# Fitting a minibinder to a transglutaminase-like domain

The starting design is a 73-residue minibinder modelled against a transglutaminase-like domain-containing protein from Geobacteraceae.

Target: MKYVHISLMKARSDPFQELLFRLAHRFRCAILRSNPRTGRLITLRDFPVGACGDASLLLAKYLQVNGCGRPLYIVGKRNGLIHAWLQLGDLTIDITADQFDDQDAGVIVSAESAWHLSFNGKIYSVADFCLYDQLSAFELTKAYKVITRSL

Starting design: MREKFKELIEIFKEYFSDEDNPDFYFPFLPILKRGENDEEEYESTFHYLKRVLKGYYFFGDKEFAEAVYKVIE

Folding the sequences together gives this model.
């Protein structure tokens, strides 16, 4: 049985942490409801598999638009696999962790995540895909519009 | 173009073919197979791979990253 820290998060009853969870969950549900072909962004077609970077960057924009601040883009590596997620203050935010067979949670917002420590994550940048090349920024902007159309 | 994706798949299989991690965490395979079989996905798959390679460079895995880059440059 896999162990998830979501119940620990609820026990703390932090309103900001609860807001982040609701927004991240809403955004993940919107990705799942979107057409698998969100423009040319092929990484979302097998969501959550292979989507960790692009989904994190898209979520970061959603959180920023909703007044939650500017998350950091974290990249980790475990057994050759690159994984990416967000850090906002002391909170780890991840909406693609269930692509791994040792994690069942689809949405994680946690101040303490042993699972994420296993990736030896490092700050890559501020999570802002507008800092990427023109084509990537364009593709992610189009995907963002599709995902958020009904939010 | 199919030949490039077949080459990429082999490079990725070699990188992940390890006694402790056989092919269980090869999450790029569906994306590579889709790019192999759909000419309209070709450019966006290569563009995605370039973003992935930044992560591998960031962690110092330059041999793998360079091998992939030579195929998609």
């Amino acid at each position: 049985m896999k162990y998830v820290h979501i119940s620990l998060m609820k026990a703390r009853s932090d309103p900001f942490q609860e807001l982040l969870f609701r927004l991240a969950h809403r955004f993940r549900c919107a990705i799942l409801r979107s057409n698998p072909r969100t423009g040319r962004l092929i990484t979302l077609r097998d969501f959550p598999v292979g989507a960790c970077g692009d989904a994190s960057l898209l979520l970061a924009k959603y959180l920023q638009v909703n007044g939650c601040g500017r998350p950091l883009y974290i990249v980790g590596k475990r057994n050759g696999l690159i994984h990416a997620w967000l850090q906002l203050g002391d909170l780890t935010i991840d909406i693609t962790a269930d692509q791994f067979d040792d994690q069942d949670a689809g949405v994680i917002v946690s101040a303490e995540s042993a699972w994420h420590l296993s990736f030896n994550g490092k700050i890559y940048s501020v999570a802002d895909f507008c800092l990427y090349d023109q084509l990537s920024a364009f593709e992610l902007t189009k995907a963002y519009k599709v995902i958020t159309r009904s939010l | 173009m199919r030949e490039k994706f077949k080459e990429l798949i082999e490079i990725f299989k070699e990188y992940f073919s390890d006694e402790d991690n056989p092919d269980f965490y090869f999450p790029f395979l569906p994306i590579l197979k889709r790019g192999e079989n759909d000419e309209e996905e070709y450019e966006s798959t290569f563009h995605y791979l370039k973003r992935v390679l930044k992560g591998y460079y960031f962690f110092g895995d330059k041999e793998f990253a360079e091998a992939v880059y030579k195929v998609i440059e």

The binder's third helix makes most of the contacts. Its Phe58 and Phe59 lie on the target's strands, while its Arg51 pairs with Asp54 of the target. From the first two helices, Phe16 and Pro27 reach the target's Leu81.

All structures and changes in binding described here are computed, not measured. Each mutant is compared with the working design, the best so far. Swapped positions always belong to the binder.

## Lys24 and Leu31

Lysine in place of Phe24 and leucine in place of Ile31 leave predicted binding about the same. Neither residue at 24 holds a steady contact. Leu31 rests on the target's Ile42, which isoleucine only grazes, but the pair brings no net benefit and is set aside.

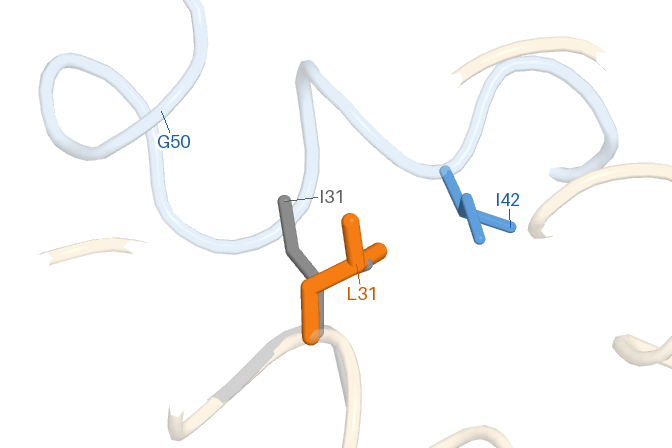
Leucine in place of Ile31 near target Ile42 and Gly50, with the old side chain gray, the new one orange and target residues blue. Here and below, any dashes link polar atoms that lie close in one sampled model; the description keeps to bonds found in a majority of the models.

## Glu30 and Ala51

Glutamate in place of Pro30, with alanine in place of Arg51, is predicted to weaken binding, and the mutant cannot be placed reliably. Alanine cannot reproduce arginine's salt bridge to the target's Asp54 or its hydrogen bond to Ser136. Glu30 could also be repelled by the target's Asp46, which proline brushes.

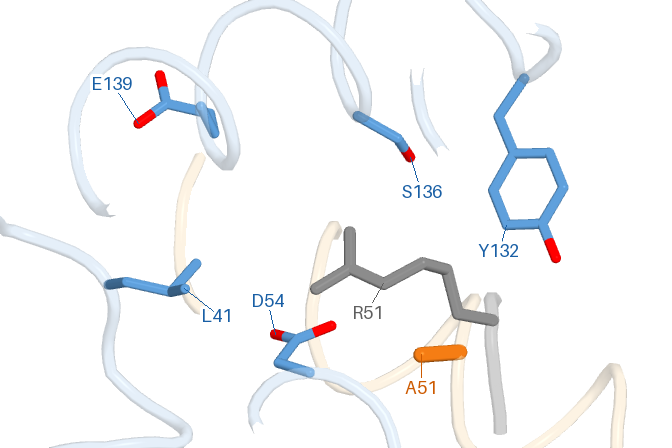
Alanine in place of Arg51, with target Asp54, Tyr132 and Ser136.

## His56 and Ala59

Histidine in place of Tyr56 and alanine in place of Phe59 are computed to be unfavorable, leaving the binder's position uncertain. Tyr56 hydrogen-bonds to the backbone of the target's Gly80 and leans on Ile82; Phe59 covers the target's Val75 to Lys77, Ile82 and Lys122. Shrinking both probably leaves this surface poorly filled.

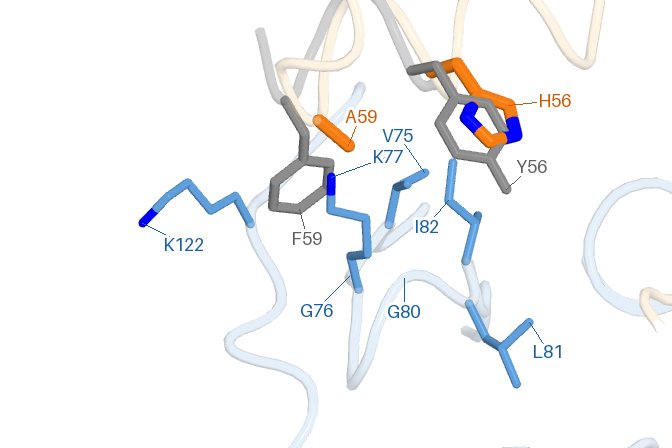
Histidine in place of Tyr56 and alanine in place of Phe59, with target Val75, Lys77, Gly80 and Ile82.

## Val45 and Met59

Valine in place of Thr45 and methionine in place of Phe59 are predicted to strengthen binding. Valine trades a hydroxyl for a methyl group and settles against the target's Ile42, which threonine hardly reaches. Flexible, nonpolar methionine keeps phenylalanine's partners, and neighboring Phe58 now meets the target's Ile123. Either swap could be responsible, and both enter the working design.

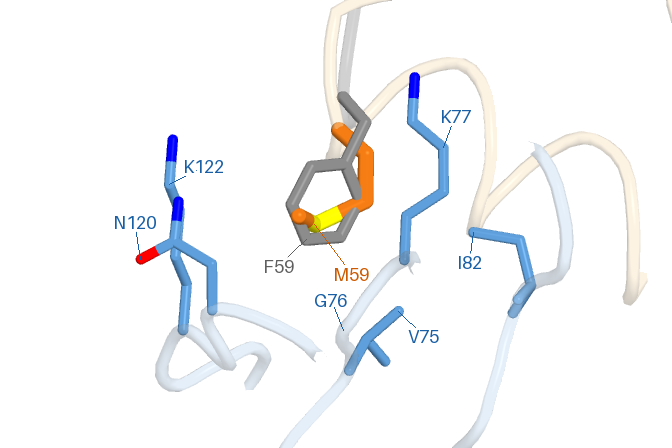
Methionine in place of Phe59, with target Val75, Lys77, Ile82 and Lys122.

## Ala44 and Tyr58

With alanine in place of Ser44 and tyrosine in place of Phe58, predicted binding weakens sharply and no dependable pose emerges. Ser44 sits against the target's Ile42, and Phe58 against its Val75 and Lys122 to Tyr124. Tyrosine's hydroxyl may lack room or a partner there, though this pair cannot separate the causes.

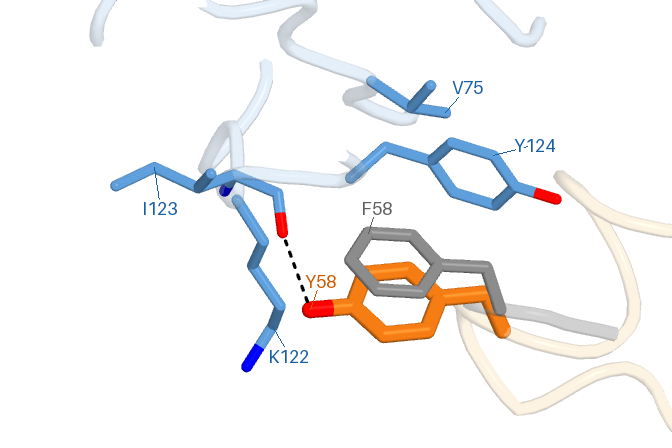
Tyrosine in place of Phe58, with target Val75, Lys122, Ile123 and Tyr124.

## Ala34 and Leu41

Alanine in place of Arg34 and leucine in place of Glu41 are computed to be unfavorable. Salt bridges disappear at both positions, from Arg34 to the target's Asp46 and from Glu41 to its Arg45. Leucine finds the target's Ile42, but this and new contacts from Pro30 and Ser44 apparently do not compensate.

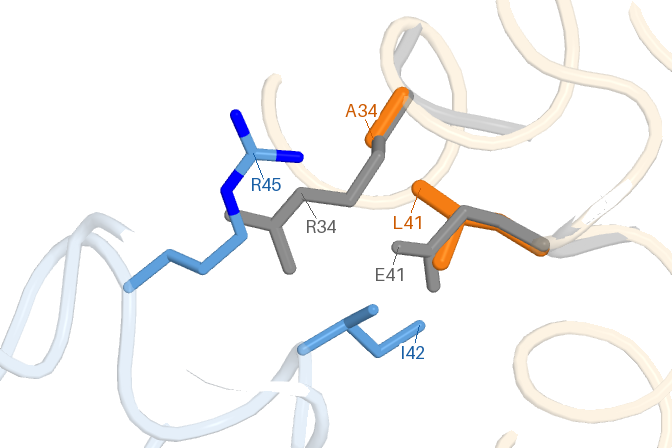
Alanine in place of Arg34 and leucine in place of Glu41 near target Ile42 and Arg45, with the old binder laid onto the new pose.

## Tyr24 and Asn59

Tyrosine in place of Phe24, with asparagine in place of Met59, is predicted to weaken binding greatly, and the pose becomes uncertain. Phe24 has no regular partner to lose, so suspicion falls on position 59. A short, polar amide seems a poor cover for the target's Val75 and Ile82.

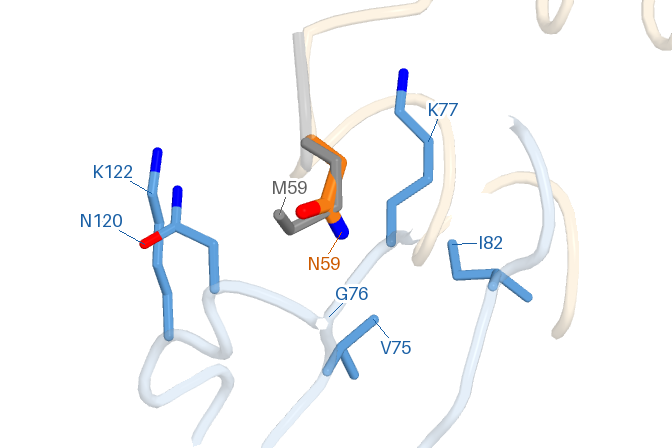
Asparagine in place of Met59, with target Val75, Lys77, Ile82 and Lys122.

## Val41 and Lys51

Valine in place of Glu41 and lysine in place of Arg51 are computed to be highly unfavorable, with no trustworthy placement. Valine cannot pair with the target's Arg45. Lysine keeps its predecessor's charge but lacks the broad guanidinium group, which may be needed to engage the target's Asp54, Tyr132 and Ser136 together.

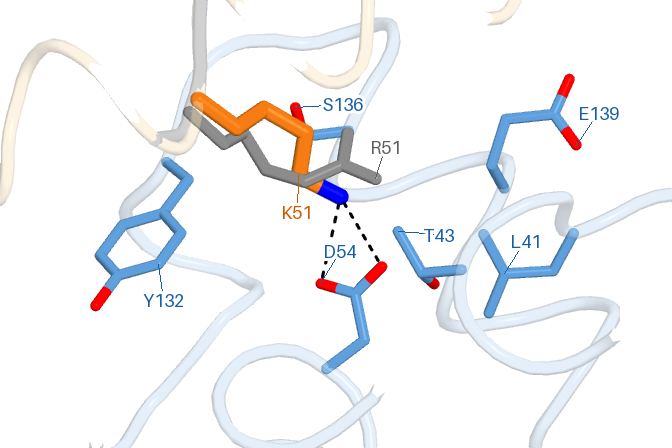
Lysine in place of Arg51, with target Asp54, Tyr132 and Ser136.

## Ala41 and Val48

Predicted binding changes little with alanine in place of Glu41 and valine in place of Tyr48. The bridge to the target's Arg45 goes, as do contacts with its Gly80 and Leu81 from Tyr15 and Pro27. Val48 keeps the target's Thr43 and adds Ile42. The mutant is not retained, but it suggests that Glu41's bridge is dispensable, pointing toward Lys51 as the previous mutant's problem.

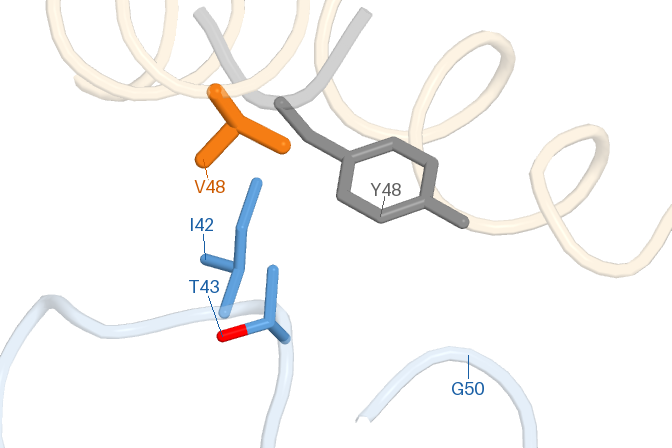
Valine in place of Tyr48, with target Ile42, Thr43 and Gly50.

## Glu34 and Trp58

Glutamate in place of Arg34 and tryptophan in place of Phe58 are predicted to weaken binding severely. The complex is too uncertain for new contacts to be read. Glutamate puts a negative charge where arginine pairs with the target's Asp46, while tryptophan may be too bulky for phenylalanine's site.

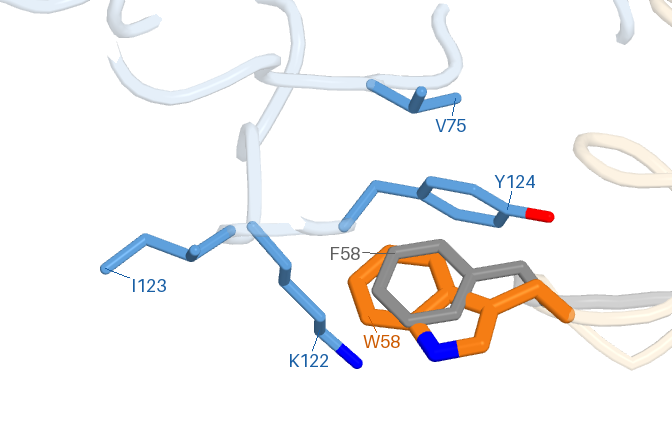
Tryptophan in place of Phe58, with target Val75 and Lys122 to Tyr124.

## Ala45 and Tyr58

Alanine in place of Val45, with tyrosine in place of Phe58, is computed to be very unfavorable and yields no reliable pose. Alanine offers the target's Ile42 less surface than valine does. Tyr58 has now accompanied a large loss with different companions, making its hydroxyl the likelier cause.

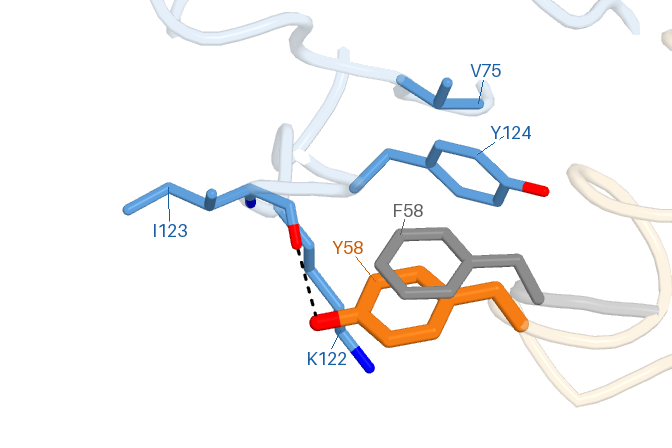
Tyrosine in place of Phe58, with target Val75 and Lys122 to Tyr124.

## Glu16 and Pro54

Glutamate in place of Phe16 and proline in place of Lys54 weaken predicted binding. Glutamate gives up the ring's packing on the target's Gly80 and Leu81, and Tyr15, Pro27 and Tyr56 also lose contacts there. Proline lies against the target's Tyr124, which lysine only skims, but may strain the binder's helix.

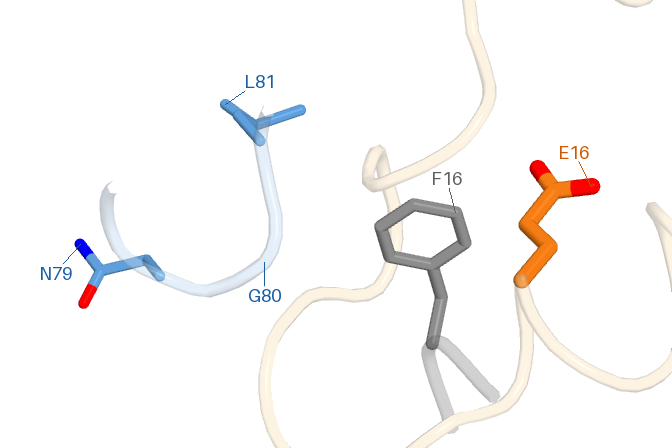
Glutamate in place of Phe16, with target Asn79, Gly80 and Leu81.

## Met45 and Trp54

Methionine in place of Val45 and tryptophan in place of Lys54 are computed to be unfavorable. The larger side chains add no packing: Met45 only brushes the target's Ile42, where valine sits firmly, and Trp54 remains as marginal to its Tyr124 as lysine. Tyr15 also leaves the target's Gly80.

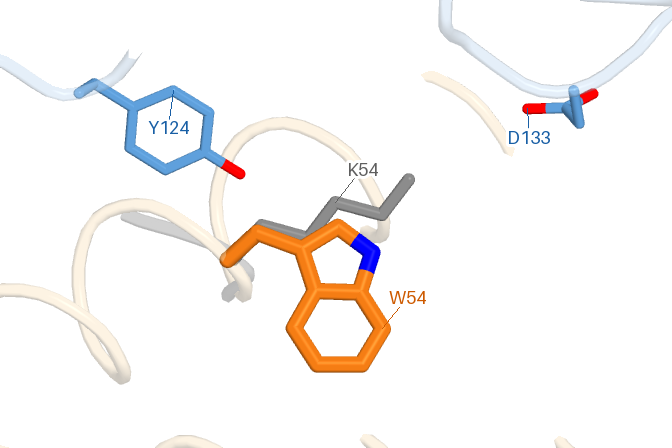
Tryptophan in place of Lys54, with target Tyr124 and Asp133.

## Lys17 and His24

Lysine in place of Ser17 and histidine in place of Phe24 are predicted to strengthen binding, and both join the working design. The contacts do not explain the gain. Position 17 has no steady partner before or after, and His24 merely grazes the target's Leu81.

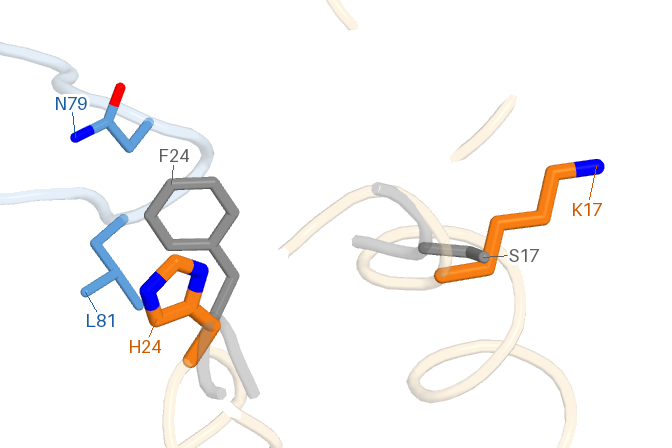
Lysine in place of Ser17 and histidine in place of Phe24, with target Asn79 and Leu81.

## Val21 and Ser47

Valine in place of Asn21 and serine in place of His47 are computed to be strongly favorable, and both are carried forward. Unlike asparagine, valine packs against the target's Leu81. The surrounding binder loop engages too: Glu19 meets the target's Gly80, Tyr25 its Leu81, and His24 hydrogen-bonds to its Asp101.

Serine keeps contact with the target's Leu135 but surrenders histidine's hydrogen bonds to Asp133 and Ser136. The loop's closer fit plausibly drives the gain, although a smaller residue at 47 might help the binder settle.

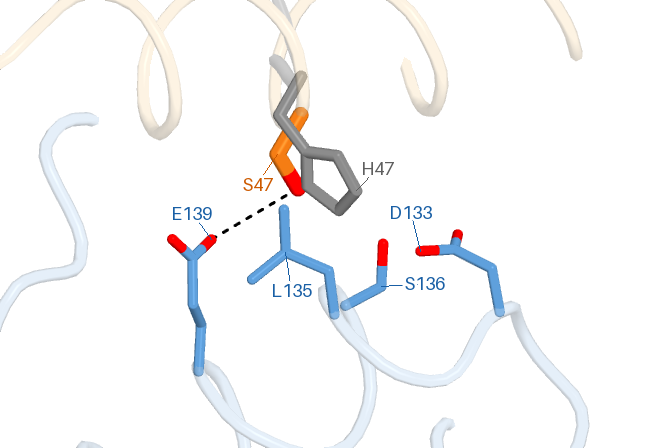
Serine in place of His47, with target Asp133, Leu135 and Ser136.

## Arg6 and Glu31

Arginine in place of Lys6 and glutamate in place of Ile31 are predicted to weaken binding markedly. Neither original residue contacts the target steadily, nor does Arg6. Glu31 gains a salt bridge to the target's Arg45, but Tyr15 and Glu19 lose their contacts at its Asn79–Gly80 loop. The new bridge may come at the cost of shifting the binder.

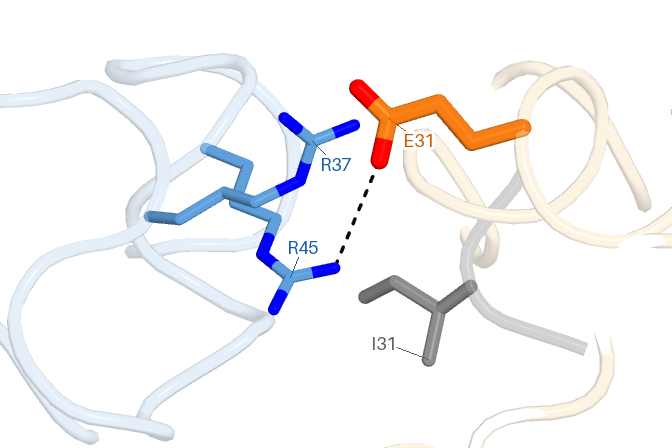
Glutamate in place of Ile31 near target Arg37 and Arg45, with the old binder laid onto the new pose.

## Ala44 and Asp55

Alanine in place of Ser44 and aspartate in place of Gly55 are computed to be roughly neutral and are not kept. Ser44's hydrogen bond to the target's Glu139 disappears, while Asp55 forms one to its Tyr73 and packs on Val75. These may offset each other. Tolerance of Ala44 here further implicates Tyr58 in their earlier pairing.

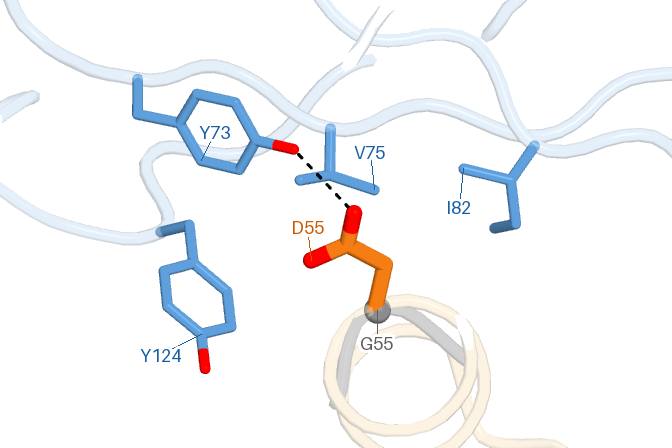
Aspartate in place of Gly55, with target Tyr73, Val75 and Ile82.

## Leu5 and Lys24

Leucine in place of Phe5, with lysine in place of His24, weakens predicted binding. Position 5 stays clear of the target. Despite its complementary charge, lysine scarcely reaches the target's Asp101, histidine's hydrogen-bond partner, and Glu19 and Val21 lose their contacts. Lys24 was tolerated earlier, perhaps because this binder loop had not yet engaged.

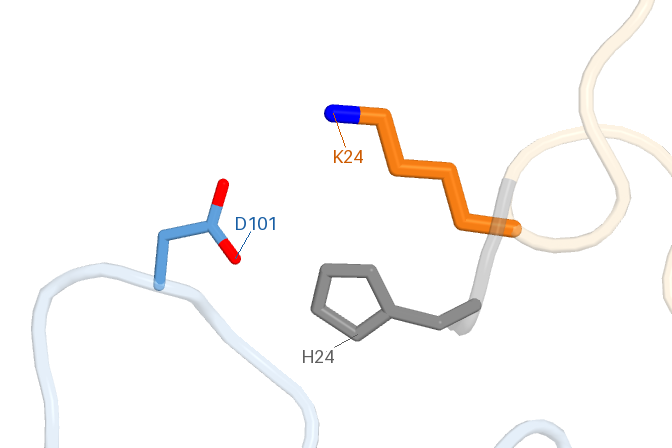
Lysine in place of His24 near target Asp101, with the old binder laid onto the new pose.

## Ile28 and Arg41

Isoleucine in place of Phe28 and arginine in place of Glu41 are computed to be deeply unfavorable. Phe28's light touch on the target's Leu81 is lost. Arg41 hydrogen-bonds to the target's backbone at Gly39 and Arg40, but puts a positive charge beside its Arg45. Repulsion may disturb the fit, as Glu19, Tyr25 and Tyr56 each lose a contact.

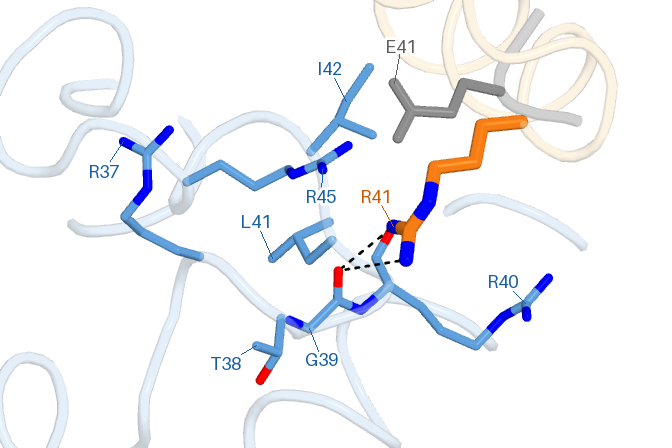
Arginine in place of Glu41, with target Gly39, Arg40, Ile42 and Arg45.

## What this target wants from a binder

The best design carries Lys17, Val21, His24, Val45, Ser47 and Met59. It is predicted to bind far more strongly than the start, with a confidently modelled interface.

Final design: MREKFKELIEIFKEYFKDEDVPDHYFPFLPILKRGENDEEEYESVFSYLKRVLKGYYFMGDKEFAEAVYKVIE

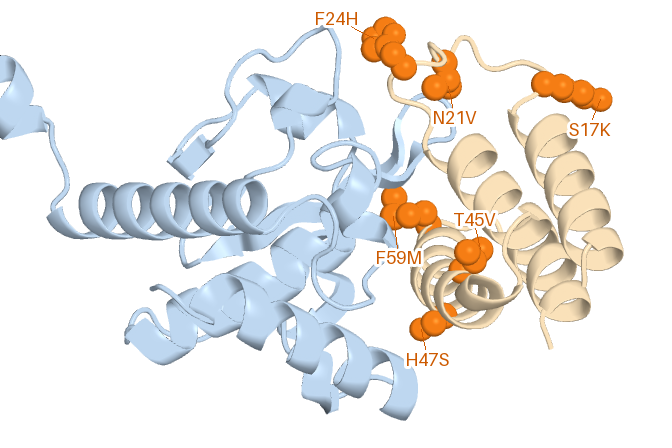
The final complex, with the target pale blue, the binder pale orange and side chains that differ from the start as orange spheres.

Because the swaps came in pairs, individual preferences remain inferences. The predictions favor nonpolar cover for the target's strands around Val75 and Ile82, from phenylalanine at binder position 58 and methionine at 59, with Tyr56 bonding to the nearby backbone. They favor Phe16, Val21 and Tyr25 around the target's Leu81, and His24 facing its Asp101. Arginine suits positions 51 and 34, opposite the target's Asp54 and Asp46, while compact valine suits 45 and serine is enough at 47.

The predictions disfavor enlarging Phe58, putting small or polar residues at 59, replacing Arg51 even with lysine, and setting like charges against the target's Arg45 or Asp46. Mutants that add contacts elsewhere while loosening the fit around the target's Gly80 and Leu81 are computed to fare no better, and usually worse.